# Mutating a nanobody against a DUF4031 protein

A lone aspartate supplies the only charged side chain in a largely hydrophobic, mostly helical site on the target, a DUF4031 domain-containing protein from Actinomycetes. The structures and binding outcomes described here are all computed, not measured.

Target sequence: MTVYVDDMRRRANLTGRPARWSHLMADGPYAHDQLMQAALDLGLRPEWIQHEGTHREHFDVTETVRQCAIAAGIAEPISYPRQTGELLARKRITHLDTQETR

Starting nanobody: QVQLVESGGGSVQAGGSLRLSCAASGTTAKFLQYGWFRQAPGKEREGVAALNALEGRTYYADSVKGRFTVSLDNAKNTVYLQMNSLKPEDTALYYCAANFIPNYGPLDPSNYSYWGQGTQVTVSA

Co-folded model of the target and the binder:
């Protein structure tokens, strides 16, 4: 399992309606493709991706989508901010290594 | 890729029974909503039965209540439609549909993202 969803649940009106938002992310050598497939499975549009191509790439998801992702086994729950930060740190190191291994 | 494949269709006389199956493959994820739909020639596709796997609720069109039962084998990622007391008006191409996000219209085909190719059910008088 390389797809994760955190529990930030920050209130915002990103789509013109109030919701609580969390991050859907992936790691590993196929992180981008796995994140995109998870997003499509969850009914998200590909263009909603944030920070594409960086170690921070993610989708913002509502609490309903978060709970469905977990229940469907599409994403593993992680805690915000600690486990989210640990994941981002691991991904940053891997991203830098990939760019330096030419 | 995710695929839904229906099976169990065929011909039967009125009053008979059939069990349709719909197996999901190409994913280890579990769909949270399943629907059975049917389309007779010259008619629009209509919802027949649905199951919300998150809540454990089932839904039926009035025309099939008491005769059809939808059920789920989560371990096999397979949904079933048991059709009893079949009538000639049940003749149609039956489709399985699924979604990872449950929604308020479980018998509305526009709310489903994944579809099978259909299996024919023919009920003769």
């Amino acid at each position: 399992m390389t797809v994760y969803v955190d529990d930030m649940r920050r209130r915002a009106n990103l789509t013109g309606r109030p919701a609580r938002w969390s991050h859907l992310m992936a790691d590993g050598p196929y992180a981008h493709d796995q994140l995109m497939q998870a997003a499509l499975d969850l009914g998200l549009r590909p263009e909603w991706i944030q920070h594409e191509g960086t170690h921070r790439e993610h989708f913002d998801v509502t609490e309903t989508v978060r709970q469905c992702a977990i229940a469907a086994g599409i994403a593993e729950p992680i805690s915000y901010p600690r486990q989210t930060g640990e994941l981002l740190a691991r991904k940053r190191i891997t991203h830098l290594d990939t760019q330096e291994t030419r | 890729q995710v695929q839904l494949v229906e099976s169990g269709g065929g011909s039967v006389q009125a009053g008979g029974s059939l069990r349709l199956s719909c197996a999901a493959s190409g994913t280890t994820a579990k769909f949270l909503q399943y629907g059975w739909f049917r389309q007779a020639p010259g008619k629009e596709r209509e919802g027949v039965a649905a199951l919300n796997a998150l809540e454990g609720r089932t839904y039926y069109a009035d025309s099939v209540k008491g005769r059809f039962t939808v059920s789920l084998d989560n371990a096999k990622n397979t949904v079933y439609l048991q059709m009893n007391s079949l009538k000639p008006e049940d003749t149609a191409l039956y489709y399985c549909a699924a979604n990872f996000i449950p929604n308020y219209g479980p018998l509305d085909p526009s709310n489903y993202s994944y579809w099978g190719q259909g299996t024919q059910v023919t009920v003769s008088a």

Numbering is sequential along each chain and follows no antibody scheme. On the target, Asp41, Leu42, Thr64, Cys68, Ala71 and Ala72 lie in helices, and Ile74 in a loop. Every mutation is in the nanobody, and each candidate is built from and compared with the baseline, the best design so far.

Candidate 1 has lysine in place of CDR2 Leu54, which grazes target Ala71, and leucine in place of both Phe100 and Ile101 in CDR3. Phe100 rests on target Asp41 and Ile74, and Ile101 on target Leu42, Val65 and Cys68. Predicted affinity is far lower. No reliable pose emerges, perhaps because leucine reproduces neither the flat ring nor the beta-branched shape it replaces.

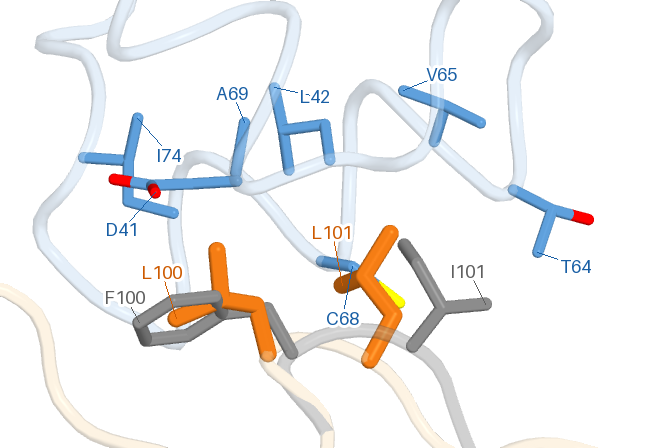
Leucines in place of Phe100 and Ile101, overlaid on the baseline pose near target Asp41, Leu42 and Cys68, with old side chains gray, new ones orange and target residues blue. Each close-up shows one of several predicted models, with close polar atoms joined by dashes; the text goes by what most predictions agree on, which may be fewer bonds.

Candidate 2 puts leucine in place of CDR1 Lys30, which lies against target Ala72 and shares a backbone-to-backbone hydrogen bond with it. At the CDR3 contacts, it adds proline in place of Phe100 and leucine in place of Ile101. The set is expected to hurt badly. The complex is uncertain, plausibly because proline removes the ring and constrains the loop.

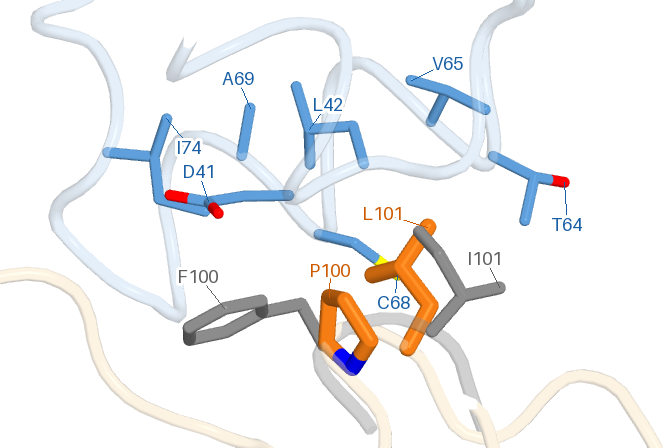
Proline in place of Phe100 and leucine in place of Ile101, overlaid near target Asp41, Leu42 and Cys68.

Candidate 3 carries isoleucine in place of Lys30, the partner of target Ala72, and tyrosine in place of Phe100, beside target Asp41 and Ile74. This is predicted to diminish binding sharply, and no convincing pose results. An added hydroxyl may be costly to bury, or isoleucine may disturb the CDR1 backbone.

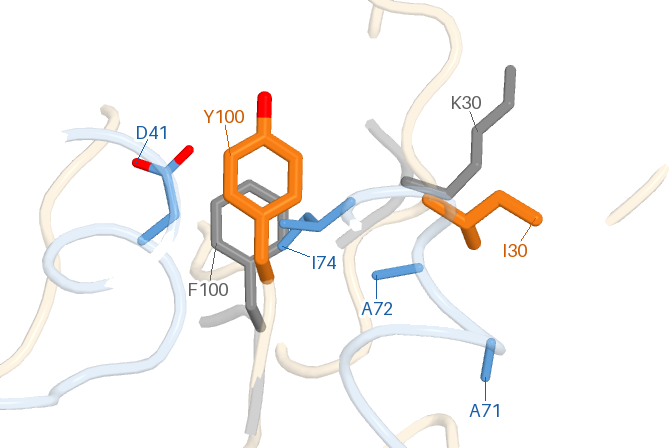
Isoleucine in place of Lys30 and tyrosine in place of Phe100, with target Asp41, Ala72 and Ile74.

Candidate 4 has serine in place of Lys30, lysine in place of Leu32 and asparagine in place of Tyr114. Leu32 in CDR1 covers target Cys68, Ala71 and Ala72, while Tyr114 in CDR3 hydrogen-bonds to target Asp41. Predicted affinity is much lower, with no dependable contacts to inspect. A charge on that nonpolar patch is a likely burden, and asparagine may be too short to reach the aspartate.

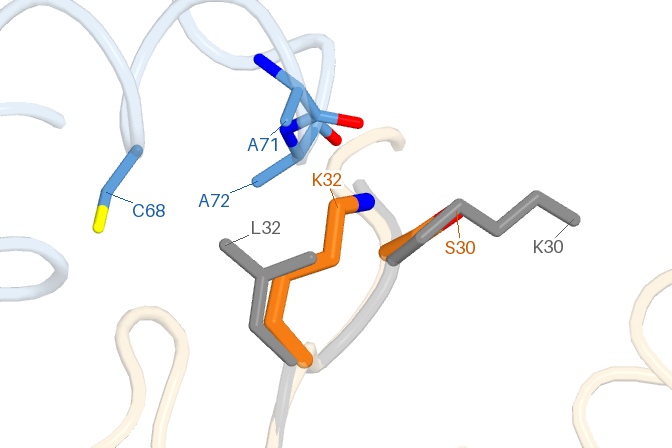
Serine in place of Lys30 and lysine in place of Leu32, overlaid near target Cys68, Ala71 and Ala72.

Candidate 5 uses leucine in place of Phe100 and valine in place of Ile101, the neighbours covering target Asp41 and Leu42. The pair is expected to hurt severely. The nanobody has no settled placement, and shrinking both side chains may leave too little hydrophobic contact.

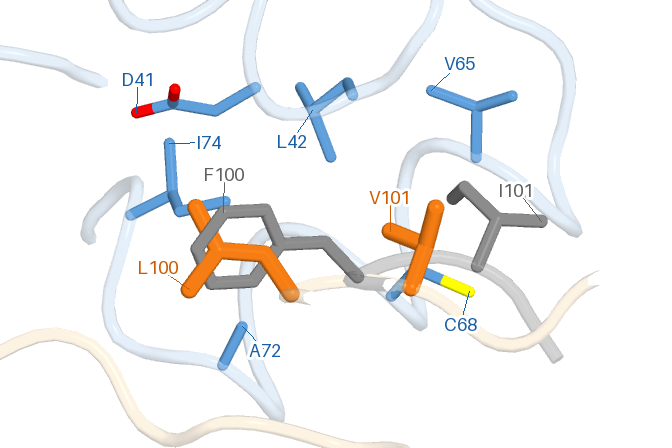
Leucine in place of Phe100 and valine in place of Ile101, with target Asp41, Leu42, Cys68 and Ile74.

Candidate 6 puts valine in place of CDR1 Ala29, which touches target Ile74, and asparagine in place of Tyr114, the partner of target Asp41. Predicted affinity is far lower and the pose doubtful. Losing the tyrosine's hydrogen bond would fit both this result and candidate 4, though valine could also crowd the interface.

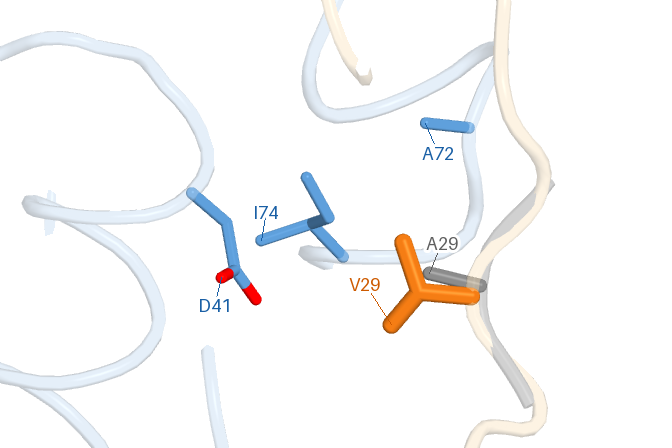
Valine in place of Ala29, with target Asp41, Ala72 and Ile74.

Candidate 7 changes both residues that meet target Asp41, with tryptophan in place of Phe100 and lysine in place of Tyr114. Together they are predicted to diminish binding greatly. Lysine could in principle form a salt bridge, but no trustworthy pose supports one, and the indole may be too bulky.

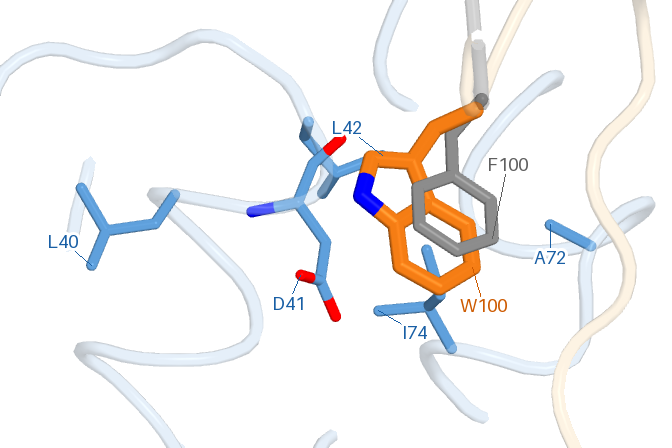
Tryptophan in place of Phe100, overlaid near target Asp41 and Ile74.

Candidate 8 has leucine in place of CDR1 Gln33 and serine in place of CDR3 Asn99, neither of which steadily contacts the target. The pair is expected to help, and this becomes the baseline. The new residues make no steady contact either, but nanobody Pro102 now rests on target Cys68, suggesting an indirect adjustment of CDR3.

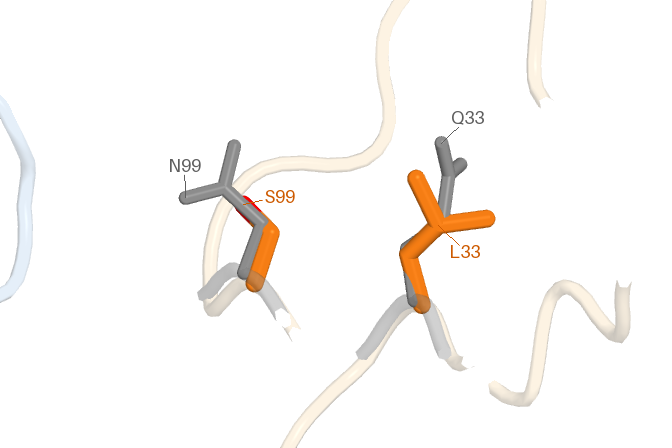
Leucine in place of Gln33 and serine in place of Asn99, with no target residue close enough to draw.

Candidate 9 puts valine in place of both Ile101, now against target Leu42 and Cys68, and Pro102, against that same cysteine. Predicted affinity is much lower, and the binding mode is unresolved. In this sequence background, the loop may depend on proline's rigidity.

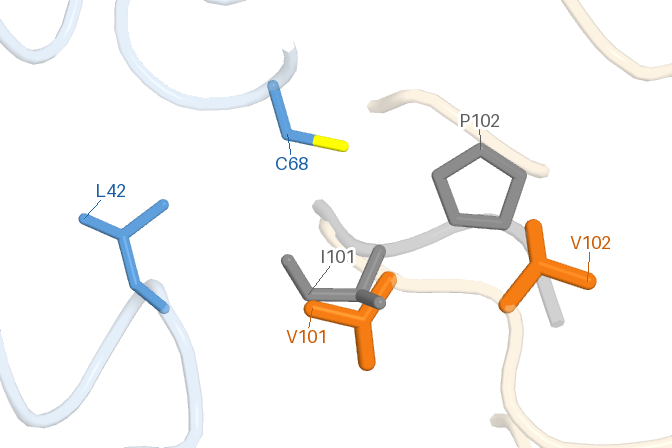
Valines in place of Ile101 and Pro102, overlaid near target Leu42 and Cys68.

Candidate 10 combines valine in place of Ile101, on target Leu42 and Cys68, with asparagine in place of CDR2 Gly56, which has no steady contact. Predicted affinity is essentially unchanged, so the baseline stays. Val101 keeps both target partners, although nanobody Pro102 loses its contact with the cysteine. A smaller beta-branched side chain appears sufficient here.

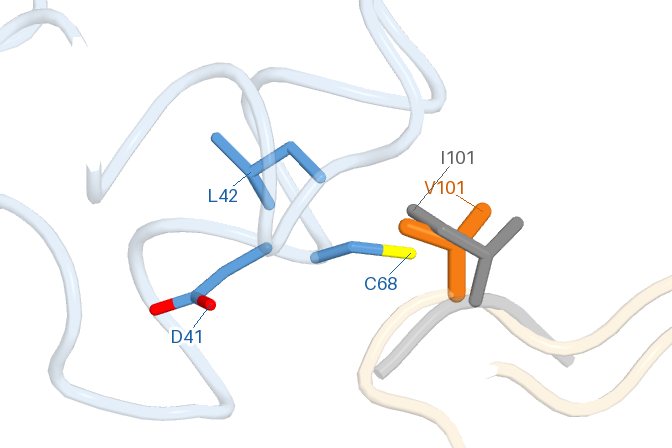
Valine in place of Ile101, with target Asp41, Leu42 and Cys68.

Candidate 11 has arginine in place of Leu32, over target Cys68, Ala71 and Ala72, and phenylalanine in place of Leu54, which brushes target Ala71. These are expected to hurt greatly, and no credible pose remains. As in candidate 4, a charge probably suits this patch poorly, though the added ring may share the blame.

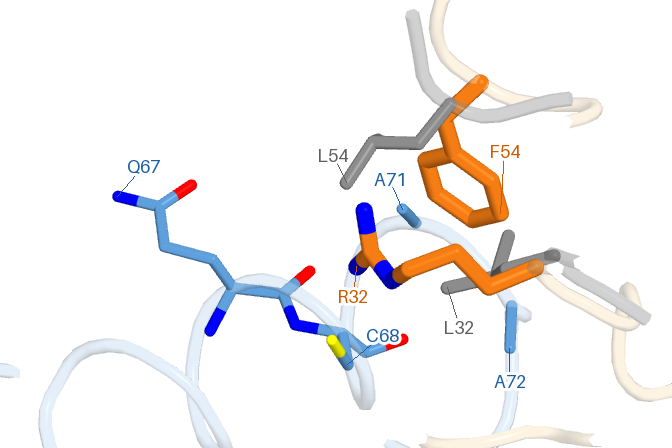
Arginine in place of Leu32 and phenylalanine in place of Leu54, overlaid near target Cys68, Ala71 and Ala72.

Candidate 12 changes one residue in each CDR: tryptophan in place of Tyr34, glycine in place of Glu55 and serine in place of Asn111. None of the originals steadily touches the target. The combination is predicted to diminish binding steeply. The pose becomes unreliable, and direct contacts do not explain why.

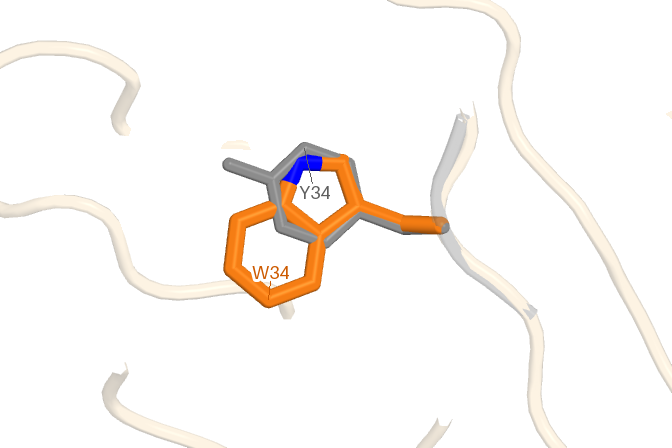
Tryptophan in place of Tyr34, overlaid on the baseline pose with no target residue nearby.

Candidate 13 puts leucine in place of CDR1 Phe31, which has no steady contact, and valine in place of both Ile101 and Pro102, which share target Cys68. Predicted affinity is higher, and all three mutations enter the baseline. Val101 lies against target Leu42 and Cys68, Val102 only skims target Thr64 and Cys68, and Lys30 gains packing against target Ala72 relative to the previous baseline. Leu31 is the sole difference from candidate 9, so it accounts for the reversal. Since it makes no steady contact itself, it probably acts through loop shape.

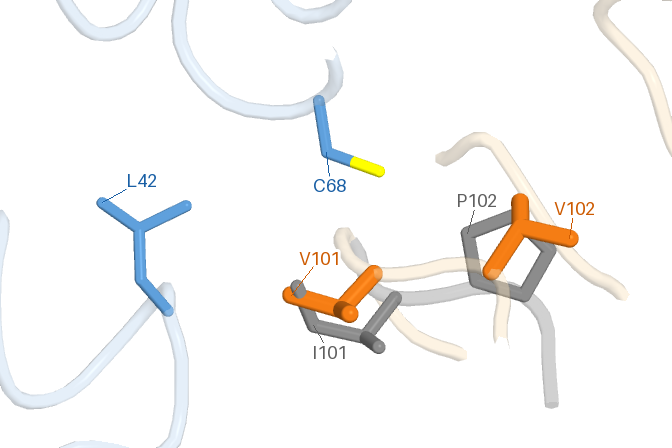
Valines in place of Ile101 and Pro102, with target Leu42 and Cys68.

Candidate 14 has glycine in place of Glu55 and threonine in place of Arg57, CDR2 residues without steady target partners. The pair is expected to hurt badly, and the nanobody cannot be placed with confidence. Contacts offer no explanation, but candidate 12 shares this glycine, which may loosen CDR2.

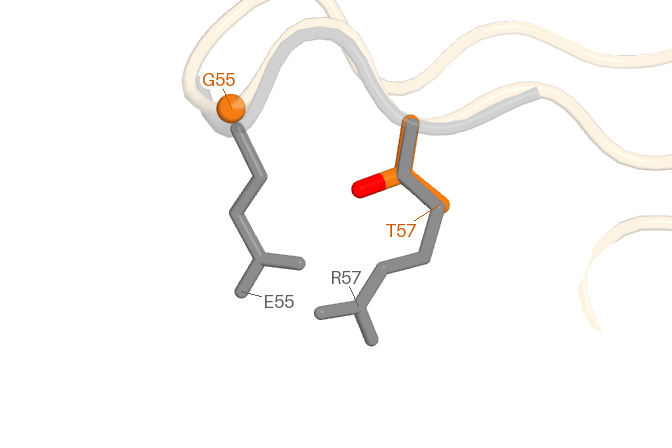
Glycine in place of Glu55 and threonine in place of Arg57, overlaid with no target residue nearby.

Candidate 15 carries tryptophan in place of Tyr34, which lacks steady contact, and histidine in place of CDR3 Asn103, which grazes target Thr64. Predicted affinity stays about level, and the baseline is kept. Neither new residue holds a target contact. Tryptophan seems tolerated here, which shifts suspicion toward the other mutations in candidate 12.

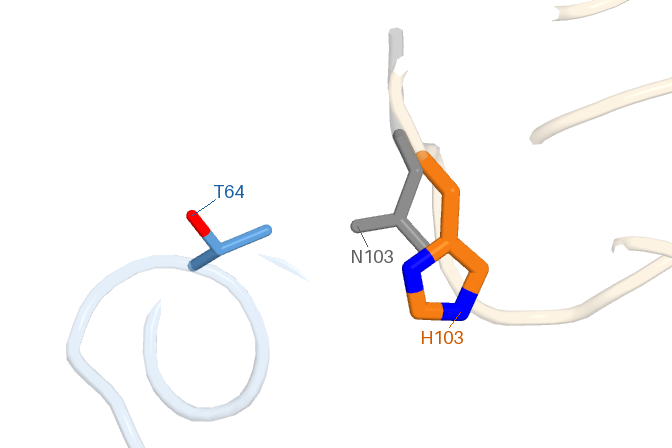
Histidine in place of Asn103, with target Thr64.

Candidate 16 puts phenylalanine in place of Leu54, now seated on target Ala71, and aspartate in place of Val101, on target Leu42 and Cys68. This is predicted to diminish binding drastically, leaving no dependable pose. Burying a carboxylate is probably costly, though the phenylalanine, also present in candidate 11, may contribute.

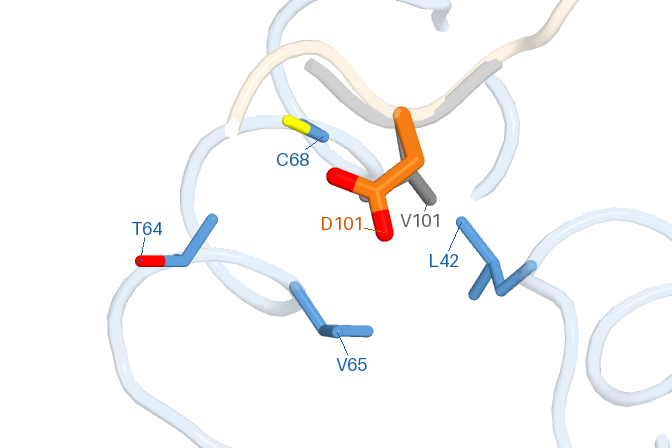
Aspartate in place of Val101, overlaid near target Leu42 and Cys68.

Candidate 17 has methionine in place of Lys30, tyrosine in place of Phe100 and histidine in place of Asn103. On the target, the lysine meets Ala72, the phenylalanine meets Asp41 and Ile74, and the asparagine just reaches Thr64. Predicted affinity is far lower, with the complex poorly defined. Histidine appears tolerated in candidate 15, so suspicion falls on positions 30 and 100, as in candidate 3.

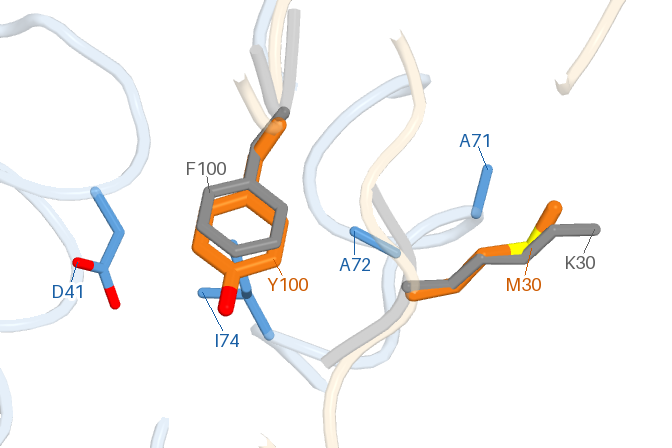
Methionine in place of Lys30 and tyrosine in place of Phe100, with target Asp41, Ala72 and Ile74.

The best design is candidate 13, with far higher predicted affinity than the start and a confidently modelled interface. It carries leucine in place of Phe31 and Gln33, serine in place of Asn99, and valine in place of Ile101 and Pro102.

Final nanobody: QVQLVESGGGSVQAGGSLRLSCAASGTTAKLLLYGWFRQAPGKEREGVAALNALEGRTYYADSVKGRFTVSLDNAKNTVYLQMNSLKPEDTALYYCAASFVVNYGPLDPSNYSYWGQGTQVTVSA

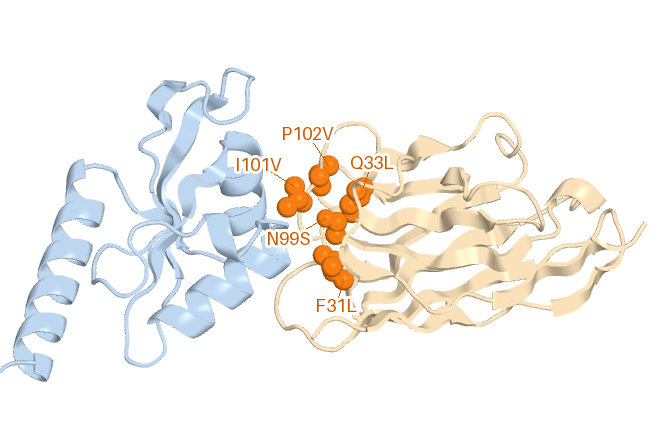
The final complex, with the target pale blue, the nanobody pale orange and side chains that differ from the start as orange spheres.

Against this target, the predictions favor a close-fitting hydrophobic surface. Nanobody Leu32 covers target Cys68, Ala71 and Ala72, Leu54 rests on target Ala71, and valine or isoleucine at 101 meets target Leu42 and Cys68. Phe100 lays an aromatic side chain against target Asp41 and Ile74. Hydrogen bonds run from Tyr114 to target Asp41 and from the Lys30 backbone to that of target Ala72. Behind these contacts, the predictions favor Leu33 and Ser99 as a pair, and Val102 only when Leu31 accompanies it.

They disfavor designs with a charge at nanobody position 32 or 101, lysine or phenylalanine at 54, glycine at 55, or the tested replacements for Lys30, Phe100 and Tyr114. Each of those mutations comes alongside others, so its individual cost remains an inference.